Q: The target is glycerophosphodiester phosphodiesterase from an Acidimicrobiia bacterium.

Target sequence: MLTVPQDTFLIFGHRGASAHARENTREAIEVAAAQGAHGVELDVRRTADGELVVHHDSVVAGLGPIIEHTAGELRRHDPELLGFAEAMGACGDLIVNIEIKNFDTDPDFDPDDTVAAEVVAWVHEHGWEDRVIISSFNHATVDHIRHLSGAIATGQLILPGADAAKQLLHAHLRGHQALNPHLTSLTDPAELSAVAAGLDMWLVAWTVDDPETIRGLRSSGFTGIITNDPAGATAAVST

Starting minibinder: MLTEIEKLRLIFETEGVTAEEMEERVRILRAENEAIGKPSALDRAMLRVAEQIYARMKNGKFDPAYLEGLDDLDDNQ

Predicted starting complex, target first:
């Protein structure tokens, strides 16, 4: 299972270094590594022919829903679109936060958690258990991943306005390693961090680009951040 | 003395729990904190969340989805 090194504040590139390169591309992953990120956050979806691809939205502009097109059709339309295995290979030694999008309002809603099961199988097949955390806003999906594997770290993403302490306690009871709060939901970061420390839980906030906010979260005892700007984040914590 | 997991179950195992039963759970958690004398941030958070759940049950507005916190984020991502 993934472990967090002592005294390390983790910097995850949001879809790679998305402030500096096109999100969810090989270049964005490589730039994030070059900028000193410890990891990247990537979004996974499934194609009509059952392939896993890295893309945030369920719909590709000018083409339509990813679930309605083959990987070949998607790549002809968008040559920079990465397959999941290809993206993982591009990460090198980075930690990977694999986000599974599973909203019941999306055309690719996955009530059987097929994408989650395939990602778990891939991680075990390739021996990546110590290098990945799998996260989702669909808490039933994250619970299912925890049930499928005791060896892969899991993270519970929460929306703006959610009670972060409630969600942290709830995630701990369900056996998850991380809570991923939205930046705007943090009314008392130091108190939330003290609760998380009492539970041996990780706090990784999203999406944090402001240097003063980054320093404040680090000082409060947060585990890390997801940022569009790994260069700015690295500079902020280098003092 | 209750374990951490036993306390968390008092908070979150709410299916079929009446407001009167939840009030008793809040009393138990409060008594545990008073016995500690100087409860930790975690001890205080557990009691606070239990009190919020009880308040919603008492007012007839408790929905188990309140515990899950799931929302649609496609527009906000």
């Amino acid at each position: 299972m993934l472990t967090v090194p002592q005294d390390t504040f983790l910097i995850f590139g949001h879809r790679g270094a998305s402030a500096h390169a096109r999100e969810n591309t090989r270049e964005a992953i490589e730039v994030a590594a070059a900028q000193g990120a410890h990891g990247v956050e990537l979004d996974v979806r499934r194609t009509a022919d059952g392939e896993l691809v890295v893309h945030h939205d369920s719909v590709v502009a000018g083409l339509g829903p990813i679930i309605e097109h083959t990987a070949g059709e998607l790549r002809r339309h968008d040559p920079e679109l990465l397959g999941f295995a290809e993206a993982m290979g591009a990460c090198g030694d980075l930690i990977v936060n694999i986000e599974i999008k599973n909203f019941d309002t999306d055309p690719d809603f996955d009530p059987d958690d097929t994408v989650a099961a395939e990602v778990v199988a891939w991680v075990h097949e390739h021996g990546w258990e110590d290098r990945v955390i799998i996260s989702s806003f669909n808490h039933a999906t994250v619970d299912h991943i925890r049930h499928l594997s005791g060896a892969i770290a899991t993270g519970q993403l929460i929306l703006p306005g959610a009670d972060a302490a409630k969600q942290l306690l709830h995630a701990h009871l369900r056996g998850h390693q991380a809570l991923n709060p939205h930046l705007t939901s943090l009314t008392d970061p130091a108190e939330l961090s003290a609760v998380a420390a009492g539970l041996d839980m990780w706090l990784v906030a999203w999406t944090v680009d402001d240097p003063e906010t980054i320093r404040g979260l680090r000082s409060s005892g947060f585990t890390g951040i997801i940022t569009n700007d790994p260069a700015g984040a690295t500079a902020a914590v280098s003092t | 003395m209750l374990t951490e997991i036993e306390k968390l179950r008092l908070i979150f195992e709410t299916e079929g729990v009446t407001a009167e039963e939840m009030e008793e759970r809040v009393r138990i958690l409060r008594a545990e904190n008073e016995a500690i004398g100087k409860p930790s941030a975690l001890d205080r958070a557990m009691l606070r969340v239990a009190e919020q759940i009880y308040a919603r049950m008492k007012n007839g507005k408790f929905d188990p989805a309140y515990l899950e916190g799931l929302d649609d984020l496609d527009d906000n991502q």

A: All structures and outcomes here are computed predictions, untested by experiment.

Q: The first step is p.Leu42Phe, in the binder's third helix, where leucine rests against target Gly198 and Leu199. Tell me if it compromises binding.

A: Yes, predicted binding is severely compromised. No reliable pose emerges, perhaps because the ring is too bulky here.

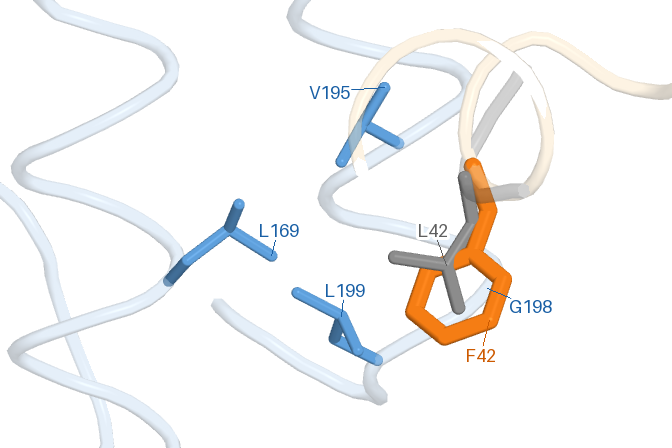
The p.Leu42Phe swap near target Gly198 and Leu199, with the old side chain gray, the new one orange and target residues blue. Only one of the repeated predictions is pictured each time, with dashes for its possible hydrogen bonds; the description keeps to bonds found in a majority of the models.

Q: Binder Gln77, in a loop, has no steady target contact. Would p.Gln77Phe help or hurt the interaction?

A: It is predicted to hurt greatly. The binder cannot be placed with confidence, which the contacts don't explain.

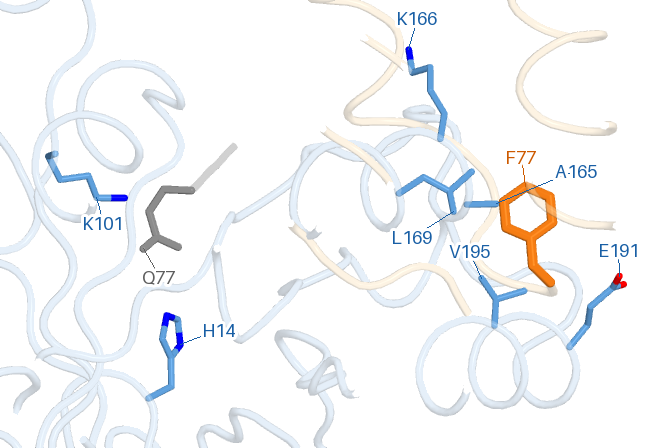
The p.Gln77Phe variant overlaid on the earlier pose, with target Lys166, Leu169 and Glu191.

Q: Binder Val49, in helix 3, sits against target Lys166 and Leu169. Does the p.Val49Trp variant lose affinity?

A: Yes, predicted affinity falls sharply, and no convincing complex forms. Tryptophan probably overfills a space suited to valine.

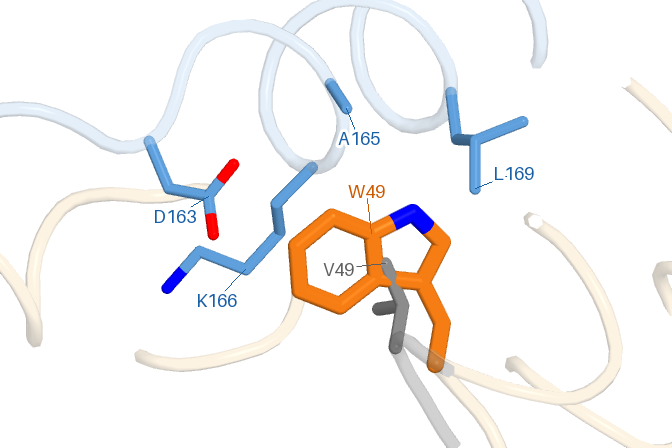
The p.Val49Trp swap beside target Lys166 and Leu169.

Q: Binder Leu67, in helix 4, makes a backbone hydrogen bond to target Gln167. What is the net effect of p.Leu67Val?

A: A large gain in predicted binding, making this the best design so far. Val67 packs against target His170. Binder Phe12 gains target Lys166, and binder Asp72 gains target Ala162 and Asp163, while binder Leu73 leaves target Leu159. The benefit may come from this wider adjustment.

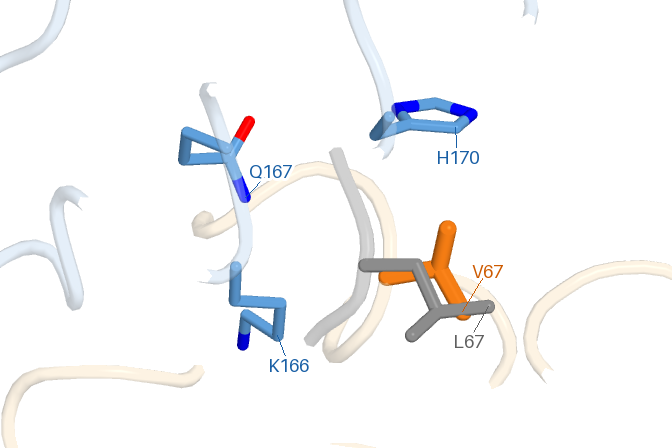
The p.Leu67Val swap beside target Gln167 and His170.

Q: In binder helix 1, Glu4 hydrogen-bonds to target His172 and contacts Leu199, while Ile5 grazes that histidine. In helix 3, Ala45 meets target Val195. Tell me if p.Glu4Thr/p.Ile5Asp/p.Ala45Val compromises binding.

A: No, predicted binding is about the same, and the swaps aren't kept. Asp5 takes over the hydrogen bond, Thr4 only brushes target Leu199, and Val45 adds target Glu191. Gains and losses may cancel.

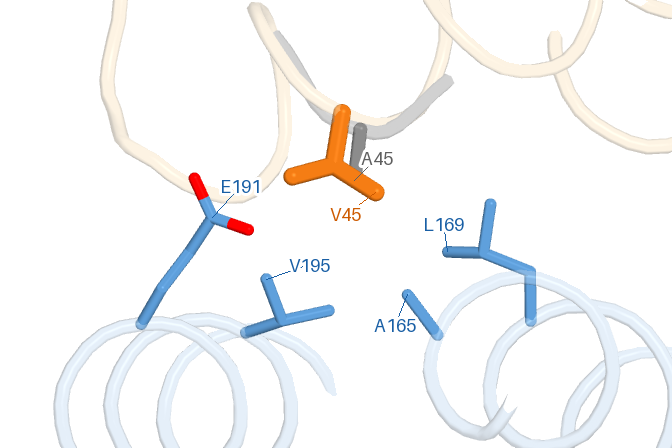
The p.Ala45Val swap beside target Glu191 and Val195.

Q: Would p.Glu4Leu/p.Asp63Ser/p.Val67Leu help or hurt? Binder Glu4 touches target His172 and Leu199, loop residue Asp63 has no steady partner, and Val67 touches target His170.

A: Help, by prediction, and this becomes the best design so far. Leu4 packs against target His172 and Leu199, and binder Leu8 also reaches that histidine. Ser63 stays uninvolved, while the restored Leu67 makes backbone hydrogen bonds to target Gln167 and His170. Leu4 plausibly extends the hydrophobic patch, but no swap can be credited alone.

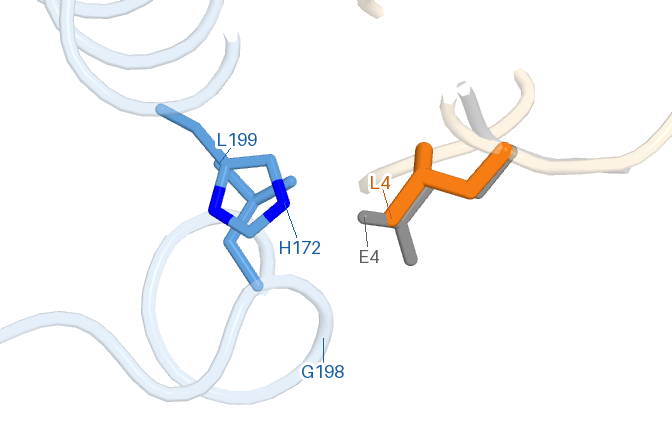
The p.Glu4Leu swap beside target His172 and Leu199.

Q: In binder helix 3, Met46 contacts target Leu169, and Arg48 forms a salt bridge with target Asp163. Asp72, in helix 5, engages target Ala162, Asp163 and Lys166. Does p.Met46Phe/p.Arg48Asn/p.Asp72Ser lose affinity?

A: Yes, the predicted loss is large, with no dependable pose. Crowding and the removal of salt bridges could both contribute.

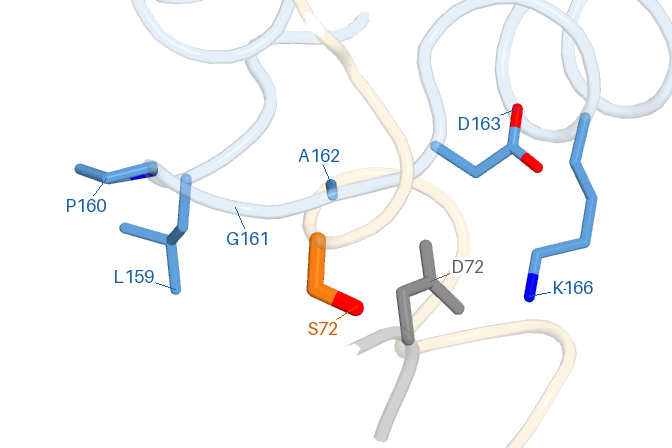
The p.Asp72Ser swap overlaid on the earlier pose, near target Ala162, Asp163 and Lys166.

Q: What is the net effect of p.Asp72Glu alone? The aspartate touches target Ala162 and Asp163, hydrogen-bonds to the latter's backbone and pairs with Lys166.

A: Essentially none is predicted, so Asp72 stays. Glutamate keeps the hydrogen bond and salt bridge, suggesting that the acidic group matters more than its reach.

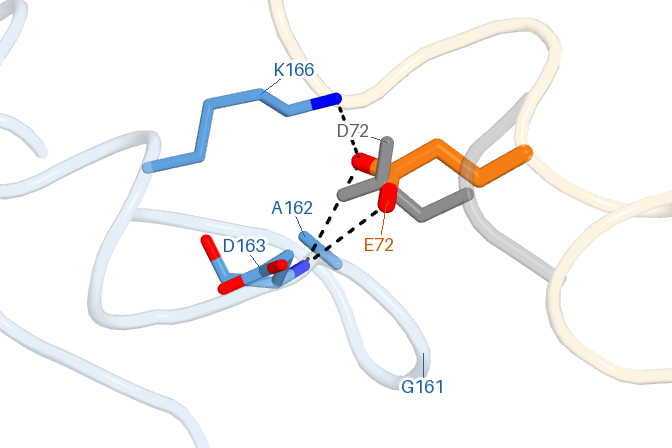
The p.Asp72Glu swap beside target Ala162, Asp163 and Lys166.

Q: Binder Leu8, in helix 1, nestles among target Leu169, His172 and Leu173. Tell me if p.Leu8Phe compromises binding.

A: Yes, modelled binding weakens. Phe8 keeps those partners and adds target Leu199, but binder Leu4 loses its packing and binder Phe12 loses target Lys166. The ring seems to displace its neighbours.

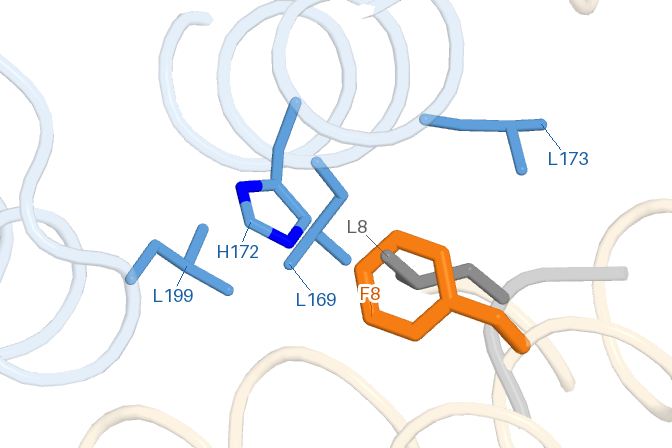
The p.Leu8Phe swap among target Leu169, His172, Leu173 and Leu199.

Q: Binder Arg9, in helix 1, skims target Leu173, while Arg48 and Asp72 pair with target Asp163 and Lys166. Would p.Arg9Trp/p.Arg48Asn/p.Asp72Trp help or hurt?

A: It is expected to hurt badly, leaving no credible pose. Lost charge pairing is again a possible cause, as is the added bulk.

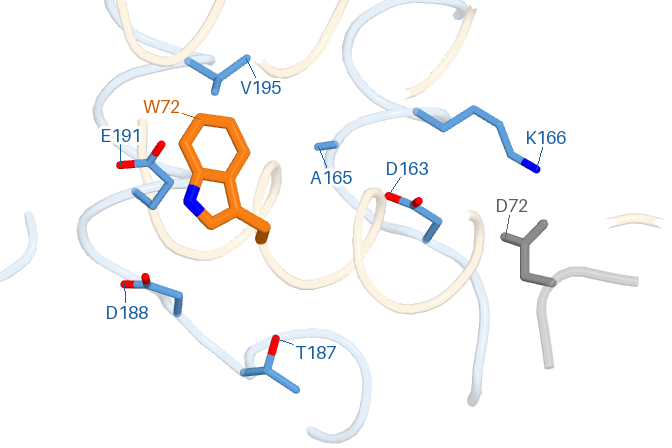
The p.Asp72Trp swap overlaid on the earlier pose, with target Asp163, Lys166 and Glu191.

Q: Does p.Leu8Asp, replacing the leucine against target Leu169, His172 and Leu173, cost affinity?

A: Yes, computed affinity drops steeply, and the binder's placement becomes uncertain. Burying a charge between target leucines is probably costly.

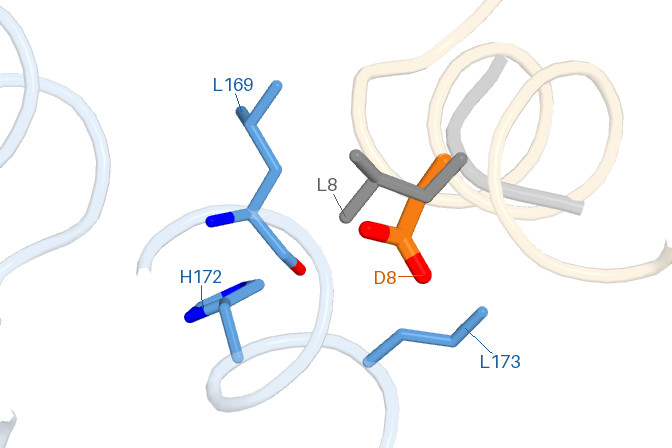
The p.Leu8Asp variant overlaid on the earlier pose, near target Leu169, His172 and Leu173.

Q: What is the net effect of p.Leu8Glu/p.Leu42Arg/p.Gln52Lys? Binder Leu8 occupies that same patch, Leu42 meets target Gly198 and Leu199, and Gln52, in helix 3, grazes target Asp163.

A: A large loss in predicted binding, without a trustworthy pose. Charges at two hydrophobic positions are a likely cause, though their effects aren't separated.

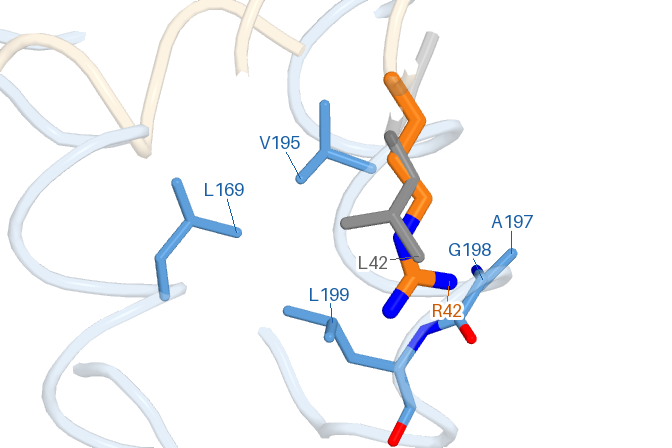
The p.Leu42Arg swap overlaid on the earlier pose, near target Gly198 and Leu199.

Q: Binder Phe12, in helix 1, spans target Lys166, Leu169, His170 and Leu173. Tell me if p.Phe12Thr compromises binding.

A: Yes, heavily, in the prediction. Thr12 retains only target Leu173, the pose shifts, and binder Leu4 and Leu8 lose target His172. Threonine appears too small to replace the ring.

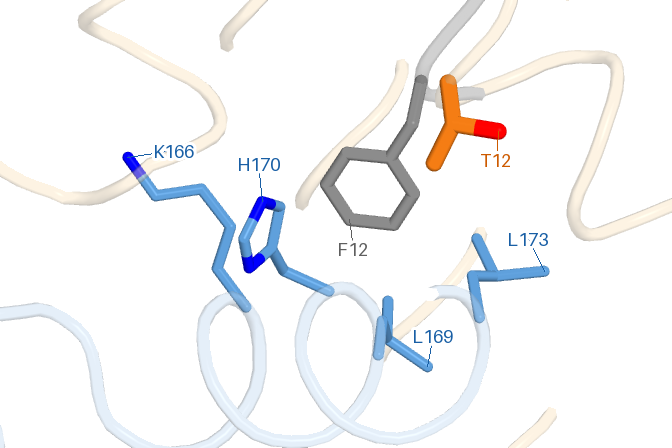
The p.Phe12Thr swap among target Lys166, Leu169, His170 and Leu173.

Q: Would p.Arg9Gly help or hurt, where arginine lightly touches target Leu173?

A: Neither, really, as modelled, so Arg9 stays. Gly9 makes no lasting contact, suggesting that this side chain contributes little.

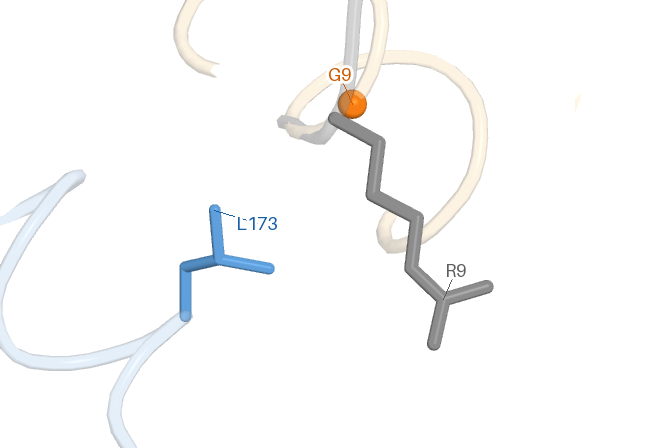
The p.Arg9Gly swap near target Leu173.

Q: Binder Ile5 brushes target His172 and Leu173, and Val49 meets target Lys166 and Leu169. Glu68, in helix 4, hydrogen-bonds to target His139 and pairs with Arg174. Does p.Ile5Ser/p.Val49Asp/p.Glu68Ser lose affinity?

A: Yes, predicted affinity is far lower, with no clear pose. Burying Asp49 and losing Glu68's polar contacts may both matter.

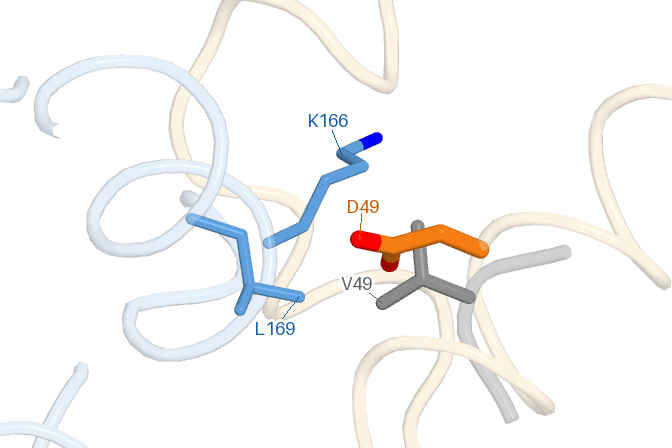
The p.Val49Asp swap overlaid on the earlier pose, beside target Lys166 and Leu169.

Q: What is the net effect of p.Ile5Val/p.Leu8Tyr/p.Arg48Val? Binder Ile5 skims target His172 and Leu173, Leu8 packs against both and target Leu169, and Arg48 pairs with target Asp163.

A: A large loss in predicted binding. Tyr8 keeps leucine's partners, but Val5 and Val48 have no steady ones, and binder Leu4 loses its packing. That echoes Phe8 and suggests crowding, perhaps compounded by the missing salt bridge.

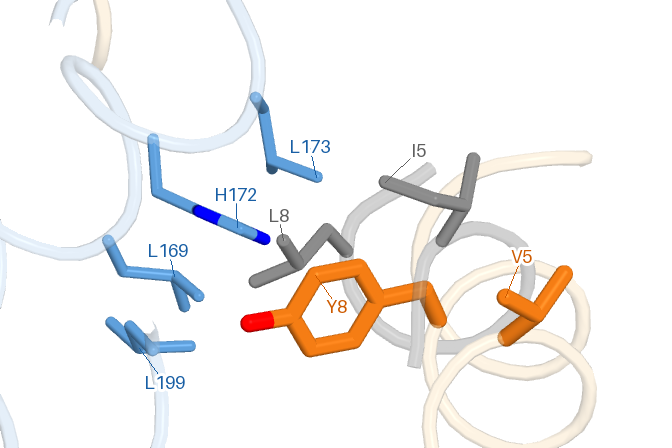
The p.Leu8Tyr and p.Ile5Val swaps near target Leu169, His172, Leu173 and Leu199.

Q: Which design is best overall?

A: The one from the sixth step: MLTLIEKLRLIFETEGVTAEEMEERVRILRAENEAIGKPSALDRAMLRVAEQIYARMKNGKFSPAYLEGLDDLDDNQ

With Leu67 restored, it differs from the start only by p.Glu4Leu/p.Asp63Ser. Its predicted binding is far better, and its interface is modelled with confidence.

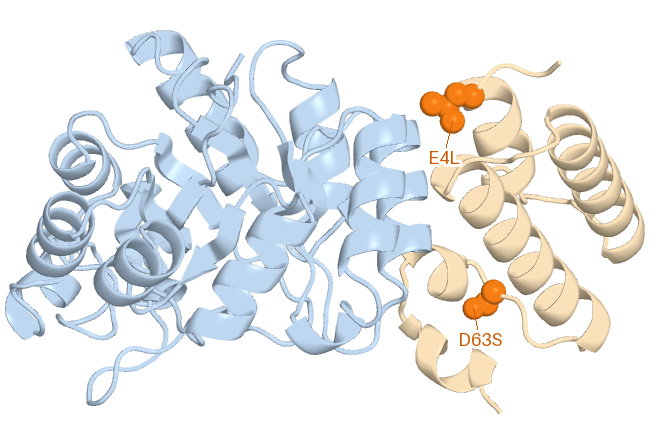
The final complex, with the target pale blue, the binder pale orange and side chains that differ from the start as orange spheres.

Q: What does this target want from a binder?

A: The predictions favor closely fitted hydrophobic side chains over target Leu169, Leu173, Val195 and Leu199. On the binder, that means leucines at 4, 8 and 42, phenylalanine at 12, methionine at 46, and compact residues at 45 and 49.

Around that core, they favor complementary charges: binder Arg44 and Arg48 opposite target Glu191 and Asp163, binder Glu68 opposite target Arg174, and either acidic residue at 72 opposite target Lys166. Binder Tyr66 and Leu67 add backbone hydrogen bonds.

They argue against aromatic bulk at 8, 42 or 49, charge within the core, shrinking Phe12, and phenylalanine at 77. Removing the salt bridges also looks risky, though that evidence comes only from combined swaps.